# Reading a minibinder's interface with KdsC

The target is 3-deoxy-D-manno-octulosonate 8-phosphate phosphatase KdsC, a bacterial enzyme that helps make a sugar used in lipopolysaccharide. The site is a mostly helical surface, with adjoining loops and a short stretch of strand.

Target sequence: MALATPINDPRLLDRLRQIRLLALDVDGVLTDGRLYFQADGVEIKAFHTQDGLGIKLLRRAGIQVALLTGRESSMVSHRAAALGIDHVFQSCEDKLATLRELCRRKNLSLEQVAYCGDDLPDLAAIQRAGIGITVPGAPPYIHALADWVTLRSGGHGAVREICDTLLEAQGHRDALVDTYLHVQH

Starting minibinder, 70 residues: MKLIEEMPLKGKKSYKLVFYLDEETNEYVVALQDEYGKLYPIDKKPNDGNESAYKELLELFKYLKKLFEQ

Backbone model:
Amino acid sequence: MALATPINDPRLLDRLRQIRLLALDVDGVLTDGRLYFQADGVEIKAFHTQDGLGIKLLRRAGIQVALLTGRESSMVSHRAAALGIDHVFQSCEDKLATLRELCRRKNLSLEQVAYCGDDLPDLAAIQRAGIGITVPGAPPYIHALADWVTLRSGGHGAVREICDTLLEAQGHRDALVDTYLHVQH
Amino acid sequence: MKLIEEMPLKGKKSYKLVFYLDEETNEYVVALQDEYGKLYPIDKKPNDGNESAYKELLELFKYLKKLFEQ
């Protein structure tokens, strides 16, 4: 698997090493950004399995995970519970304010946060987080503001790529892989 | 470009949030502007003379300004 580009940038590498919280938008990041509706209006969401393992490995390394979404969805709650995700904020109208409050509660600074988003509500969080991340499908003005654009698309392993990059930057990858080889799924 | 309002962004990159009238296209625009002056339009609407486009883009600018002032 090819490593992400940011780990080869010395300025970004130092900042990646500071990250203690990965905060993620859901739609367009954990998903492909499409809304799937059944004929009766019931929404369906699809999540990528590789993202799930990436998140579990990240949490085992001591890096917390938060989901911040402007929508309300039981499917997000279910996914988060299955992965043991630390913080879930749904119906979130102000992503940066929510992030600041979470940081205050956890005695973290924004410099210790990596934030990934893909649309207008994410702009301020991307600008202010220690590492602002977006995906290839995001509009040009999101790309311009981000520190890092993933190679993989939202819902197609972008989050796994982020997790792997953070683990590598912080020196966790080899130890976690060894541990995982002794644990059954 | 006829600048209406701008706000420098705090944070890692020296961007501004700008709201302006593009006099060549006669469109109201809200954009990010980088340190070299390059514009990244967020939304734009034709100036149709009834202030509808101006008001819509002003509301977008206010929304984004509020997000960045956190």

Structures and outcomes here are computed, not measured, with each change judged by how a prediction rates the interface. Every step modifies the best design so far, called the current lead, and is compared with it.

## Step 1: Y15F

The binder's loop residue Tyr15 rests against target Ala144 and Leu145 and hydrogen-bonds to the Ala144 backbone. Phenylalanine brings a predicted gain, making this the current lead. The ring keeps both packing partners, so the hydroxyl's bond may not have repaid the cost of shedding water.

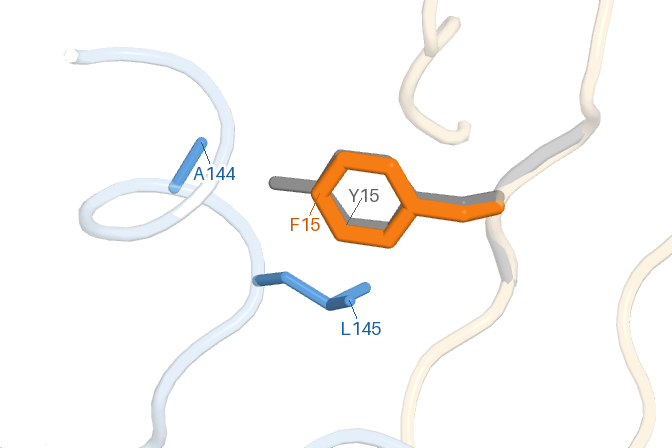
Y15F beside target Ala144 and Leu145, with the old side chain gray, the new one orange and target residues blue. These views use one predicted model apiece and draw its polar contacts as dashes; only those that persist from model to model count as bonds in the text.

## Step 2: L67M

On the binder's helix, Leu67 touches target Pro121 and Ala124. Methionine is predicted to be harmless but no better, and is not kept. It also reaches target Leu123, a contact perhaps offset by the cost of ordering a flexible side chain.

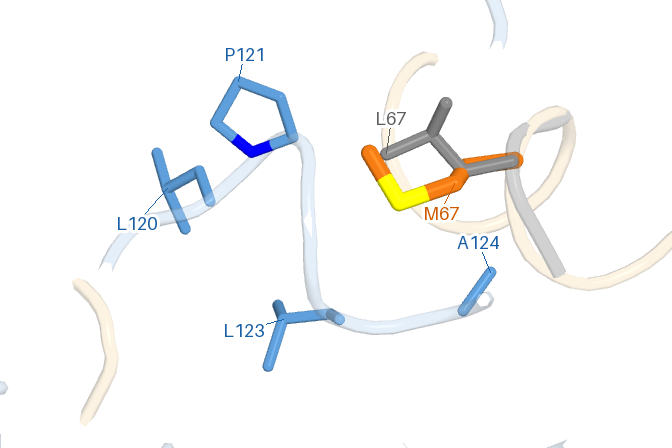
L67M with target Leu120, Pro121, Leu123 and Ala124.

## Step 3: F68Y

Next along the helix, Phe68 sits against target Leu123, Ala124, Gln127 and Leu145. Tyrosine ranks far worse. It hydrogen-bonds to Gln127 and the Leu123 backbone but leaves Leu145, while binder Lys10 loses its bond to Gln127. Accommodating the hydroxyl probably disturbs the surrounding fit.

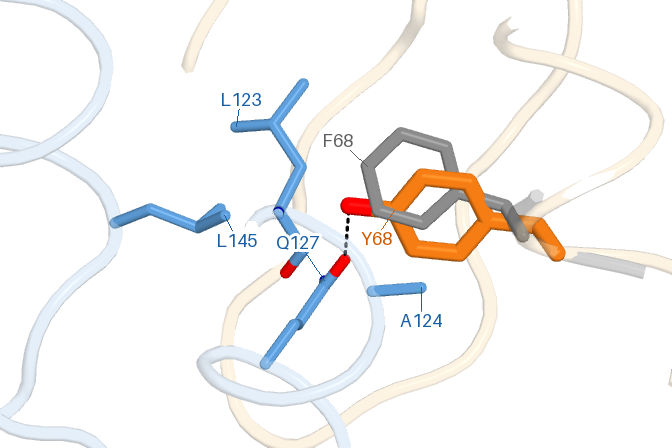
F68Y among target Leu123, Ala124, Gln127 and Leu145.

## Step 4: L64F

The binder's helical Leu64 only grazes target Leu120 and Leu123. With phenylalanine, predicted affinity is lower. The ring packs against both leucines, but binder Leu32, Leu67 and Gln70 each lose a contact, suggesting that the bulk shifts the binder.

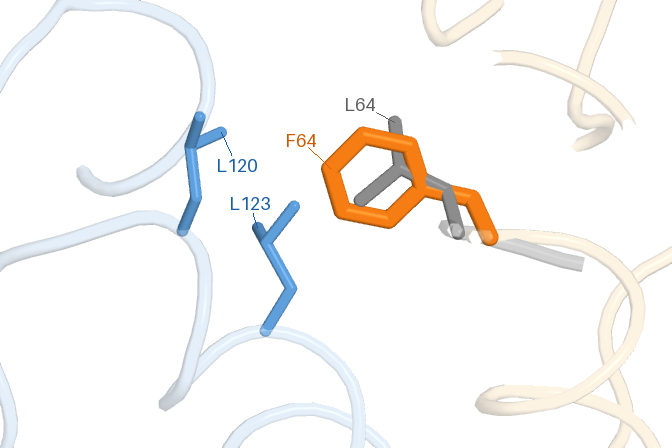
L64F near target Leu120 and Leu123.

## Step 5: G11W and Y63V

In a binder loop, Gly11 lightly brushes target Gln127 and Arg128, while helical Tyr63 just reaches target Pro121. Tryptophan and valine together give a large predicted loss. Trp11 meets target Gln127 and Leu145, but binder Lys10 and Lys12 each lose a hydrogen bond, and Val63 makes no lasting contact. Loop distortion is plausible, though either change could be responsible.

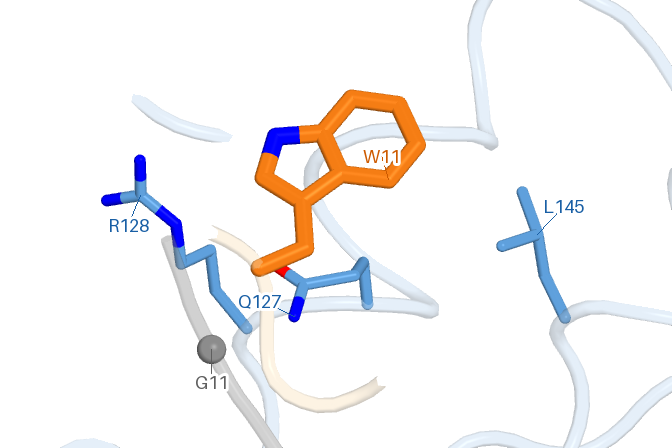
G11W with target Gln127, Arg128 and Leu145.

## Step 6: G11T and K12W

Binder Gly11, at the fringe of target Gln127 and Arg128, becomes threonine, and Lys12 becomes tryptophan. That lysine hydrogen-bonds to the target backbone at Ile126, Gln127 and Ala129 and forms a salt bridge with Asp147.

The pair comes out far behind in the prediction. Thr11 touches Gln127, while Trp12 contacts only target Arg15. Losing the lysine's network probably hurts, but the two effects cannot be separated.

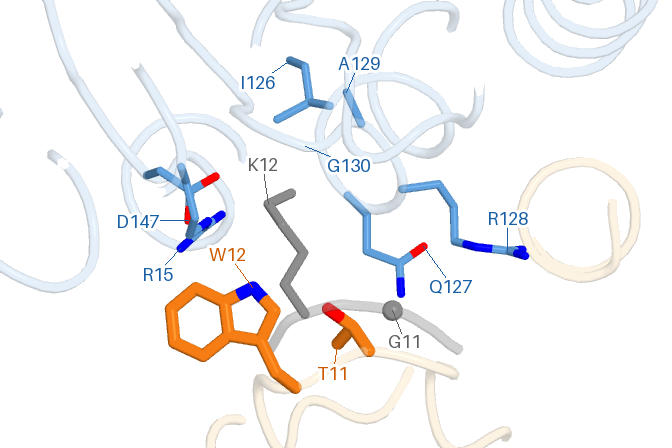
K12W and G11T near target Arg15, Ile126, Gln127, Ala129 and Asp147.

## Step 7: S14P

Ser14, in the same binder loop, has no consistent target contact. Proline ranks better and joins Y15F in the current lead. It makes no lasting contact either, so contacts do not explain the gain. Proline restricts the backbone and may hold the loop in a useful shape.

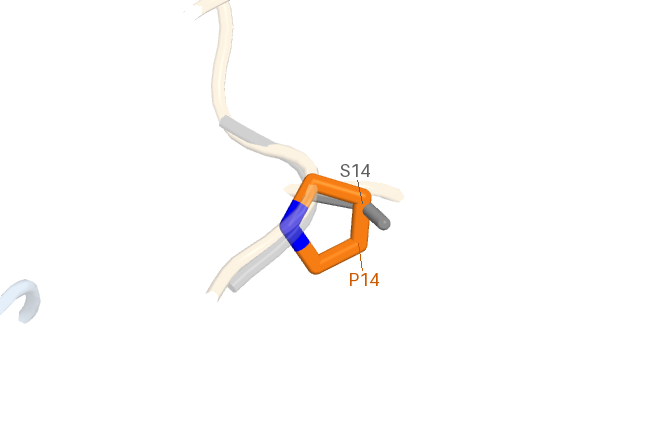
S14P, with no target residue close enough to be drawn.

## Step 8: G11L

Binder Gly11, which skims target Gln127 and Arg128, now changes alone. Leucine is predicted to be very harmful. It touches Gln127, but binder Leu9 and Lys10 lose their contacts. As with tryptophan and threonine, a side chain may obstruct a turn that glycine makes easily.

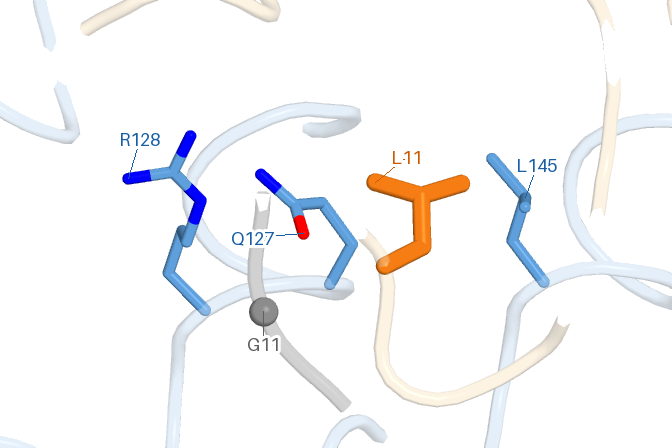
G11L beside target Gln127, Arg128 and Leu145.

## Step 9: K12H

Histidine replaces binder Lys12, the partner of target Asp147 and the backbone around Gln127. The result is a predicted loss. Like tryptophan, histidine touches only target Arg15. Both rings seem to lack the reach and dependable positive charge this spot favors.

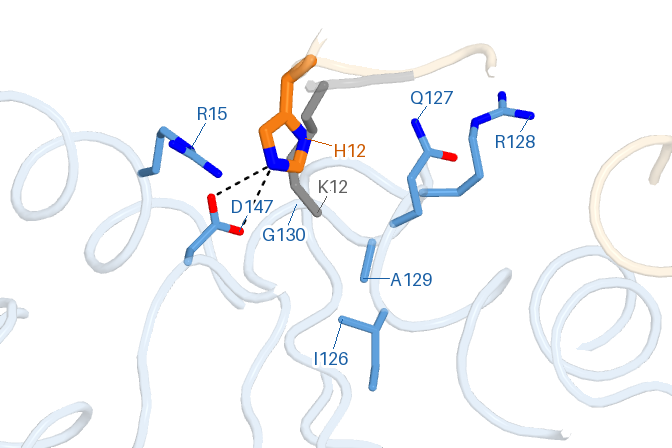
K12H with target Arg15, Ile126, Gln127, Ala129 and Asp147.

## Step 10: L60Y and F68V

On the binder's helix, Leu60 grazes target Leu120, and Phe68 lies against target Leu123, Ala124 and Leu145. The double change ranks worse. Tyr60 remains peripheral, and Val68 keeps only Leu123. Reduced packing at position 68 is a likely factor, although this step does not isolate it.

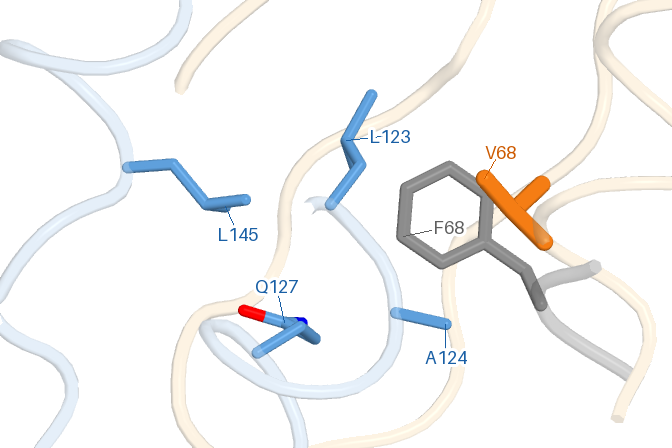
F68V with target Leu123, Ala124, Gln127 and Leu145.

## Step 11: K13F and Q70W

Binder Lys13 hydrogen-bonds to the target backbone at Ala144, Leu145 and Ala146, and its own backbone bonds to Gln127. At the binder's tail, Gln70 touches target Leu96.

With aromatic residues at both positions, predicted affinity is much lower. Phe13 loses those bonds and hardly reaches the target, while Trp70 leans on target Arg100. The missing lysine is a suspect, but tryptophan may contribute.

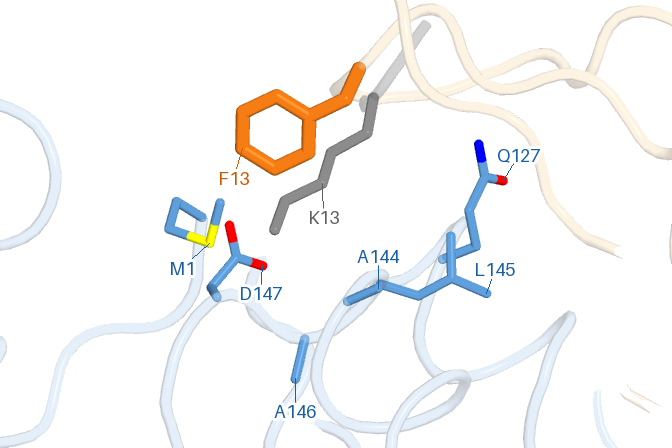
K13F near target Gln127, Ala144, Leu145, Ala146 and Asp147.

## Step 12: F68I

Isoleucine replaces the binder ring that spans target Leu123, Ala124 and Leu145. It comes out behind in the prediction. Ile68 holds only Ala124, and binder Leu32 and Leu67 each lose a contact. Hydrophobicity alone apparently cannot replace phenylalanine's reach and flat shape.

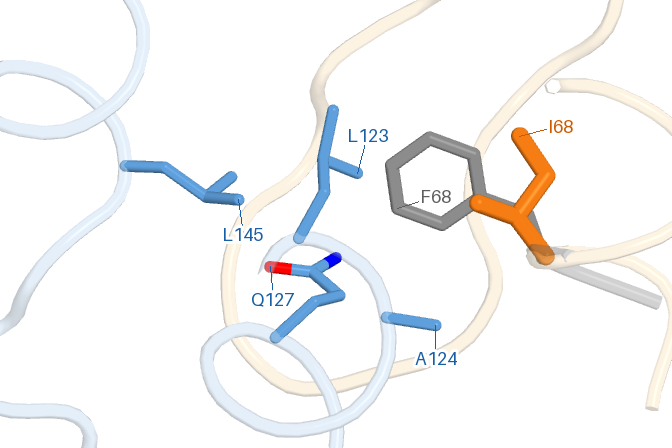
F68I among target Leu123, Ala124, Gln127 and Leu145.

## Step 13: K10Y

The binder's loop residue Lys10 lies along target Arg128 and bonds through its backbone to Gln127. Tyrosine is predicted to be harmful. The backbone bond survives but the Arg128 contact goes, so a flexible chain may fit here better than a ring.

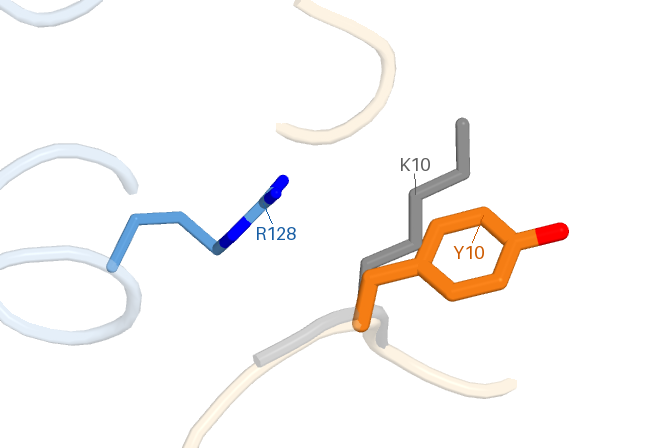
K10Y beside target Arg128.

## Step 14: L9A

In the same binder loop, Leu9 touches target Gln127. Alanine ranks about the same, and the current lead stays. Its backbone bonds to Gln127 as binder Lys10 loses that bond, possibly an even trade.

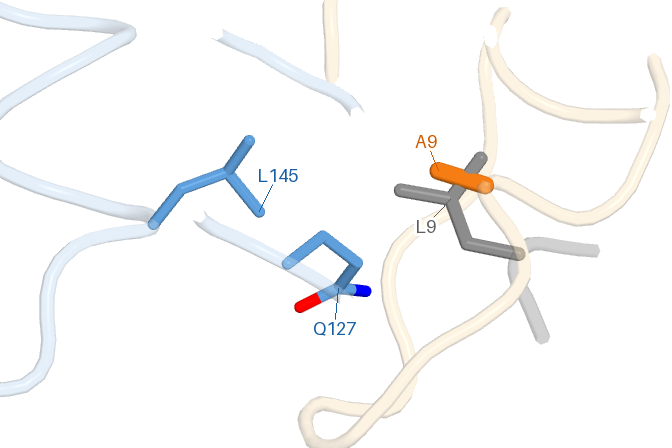
L9A with target Gln127 and Leu145.

## Step 15: Q70N

The binder's terminal Gln70, resting on target Leu96, is shortened to asparagine. Predicted affinity is essentially unchanged, and glutamine stays. Asn70 keeps Leu96 and hydrogen-bonds to target Asp94 and Arg100. At a chain end, mobility and competing water may make such bonds worth little.

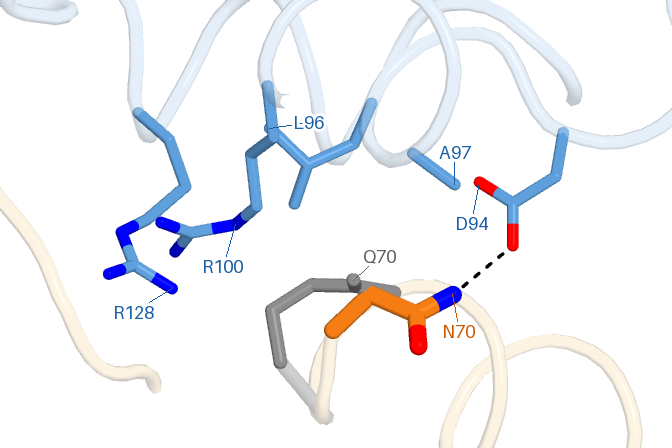
Q70N near target Asp94, Leu96 and Arg100.

## Step 16: K13F and Q70S

Binder Lys13, bonded to target Gln127 and the backbone from Ala144 to Ala146, becomes phenylalanine, while Gln70, against target Leu96, becomes serine. The predicted loss is large. Ser70 makes the same contacts as the harmless asparagine, whereas Phe13 again forfeits the hydrogen bonds. That points toward K13F without proving it.

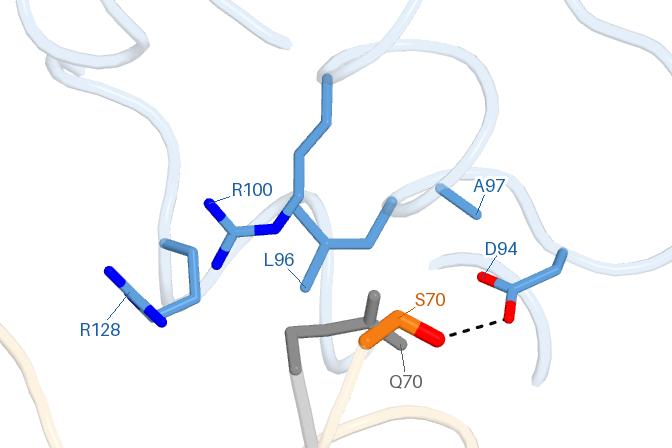
Q70S near target Asp94, Leu96 and Arg100.

## Step 17: K13N

Binder Lys13, with its bonds to target Gln127 and Ala144 through Ala146, now changes alone. Asparagine ranks worse. It bonds only to Gln127, suggesting that polarity is insufficient without lysine's length and charge.

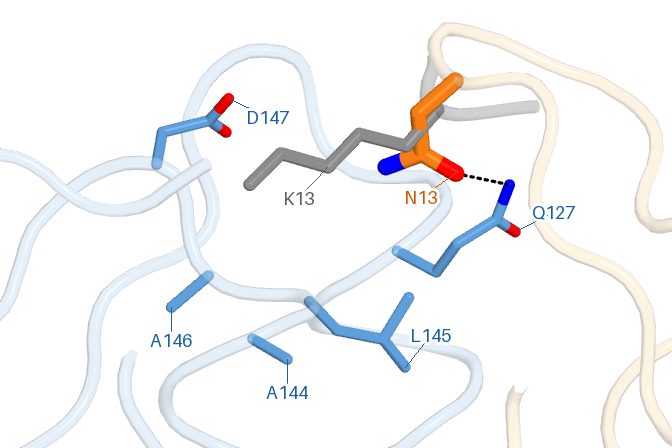
K13N with target Gln127, Ala144, Leu145 and Ala146.

## Step 18: Y40W and L64V

On a binder strand, Tyr40 contacts target Tyr141 and Ala144, while helical Leu64 brushes target Leu120 and Leu123. Tryptophan and valine come out ahead in the prediction, and both are kept.

Trp40 extends the packing to target Pro140, Val64 stays at the margin, and binder Ile42 and Tyr63 settle against Leu120. The broader ring may cover more surface while valine makes room, but neither can be credited alone.

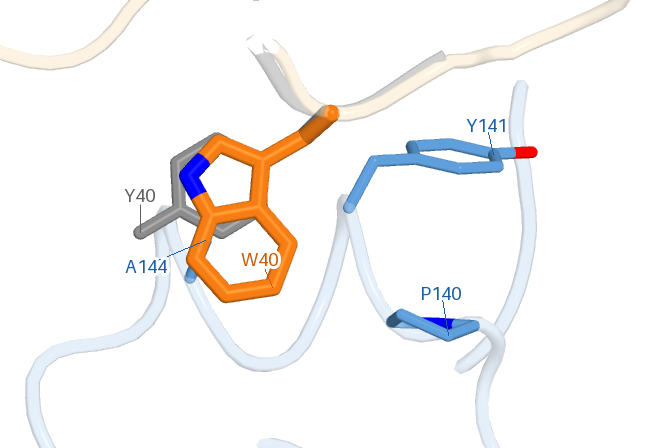
Y40W against target Pro140, Tyr141 and Ala144.

## The resulting design

The best design carries S14P, Y15F, Y40W and L64V. It ranks far better than the start, and its interface is predicted with confidence.

Final sequence: MKLIEEMPLKGKKPFKLVFYLDEETNEYVVALQDEYGKLWPIDKKPNDGNESAYKELLELFKYVKKLFEQ

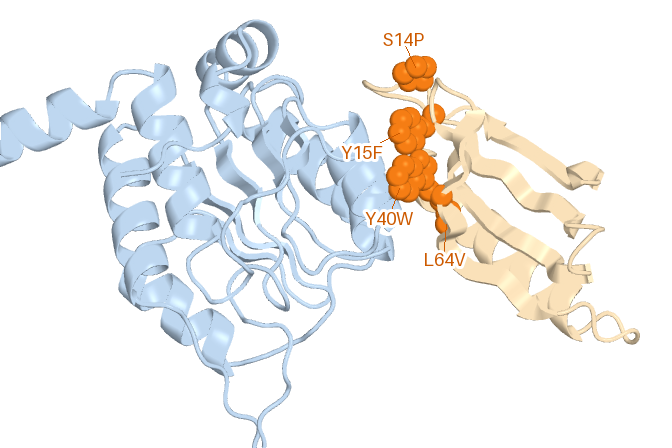
The final complex, with the target pale blue, the binder pale orange and side chains that differ from the start as orange spheres.

## What KdsC wants from a binder

The predictions favor a loop that presents two lysines to the target's backbone. Binder Lys12 reaches Ile126, Gln127 and Ala129 and pairs with Asp147, while Lys13 reaches Ala144 through Ala146. Around them, the preferred binder residues are lysine at 10, glycine at 11 and proline at 14.

The rest is largely hydrophobic packing. Binder Phe15, Leu32, Trp40 and Ile42 cover the target surface around Tyr141 and Leu145, with Trp40 supported only in combination with Val64. On the binder's helix, Tyr63 and Leu67 meet target Leu120 and Pro121. Position 68 favors phenylalanine against target Leu123 and Ala124.

The predictions argue against adding bulk at binder position 11, replacing the lysines at 10, 12 or 13, putting phenylalanine at 64, or using tyrosine or a smaller branched residue at 68. Extra hydrogen bonds at the tail bring no clear predicted benefit, and any new contact should be weighed against those it displaces.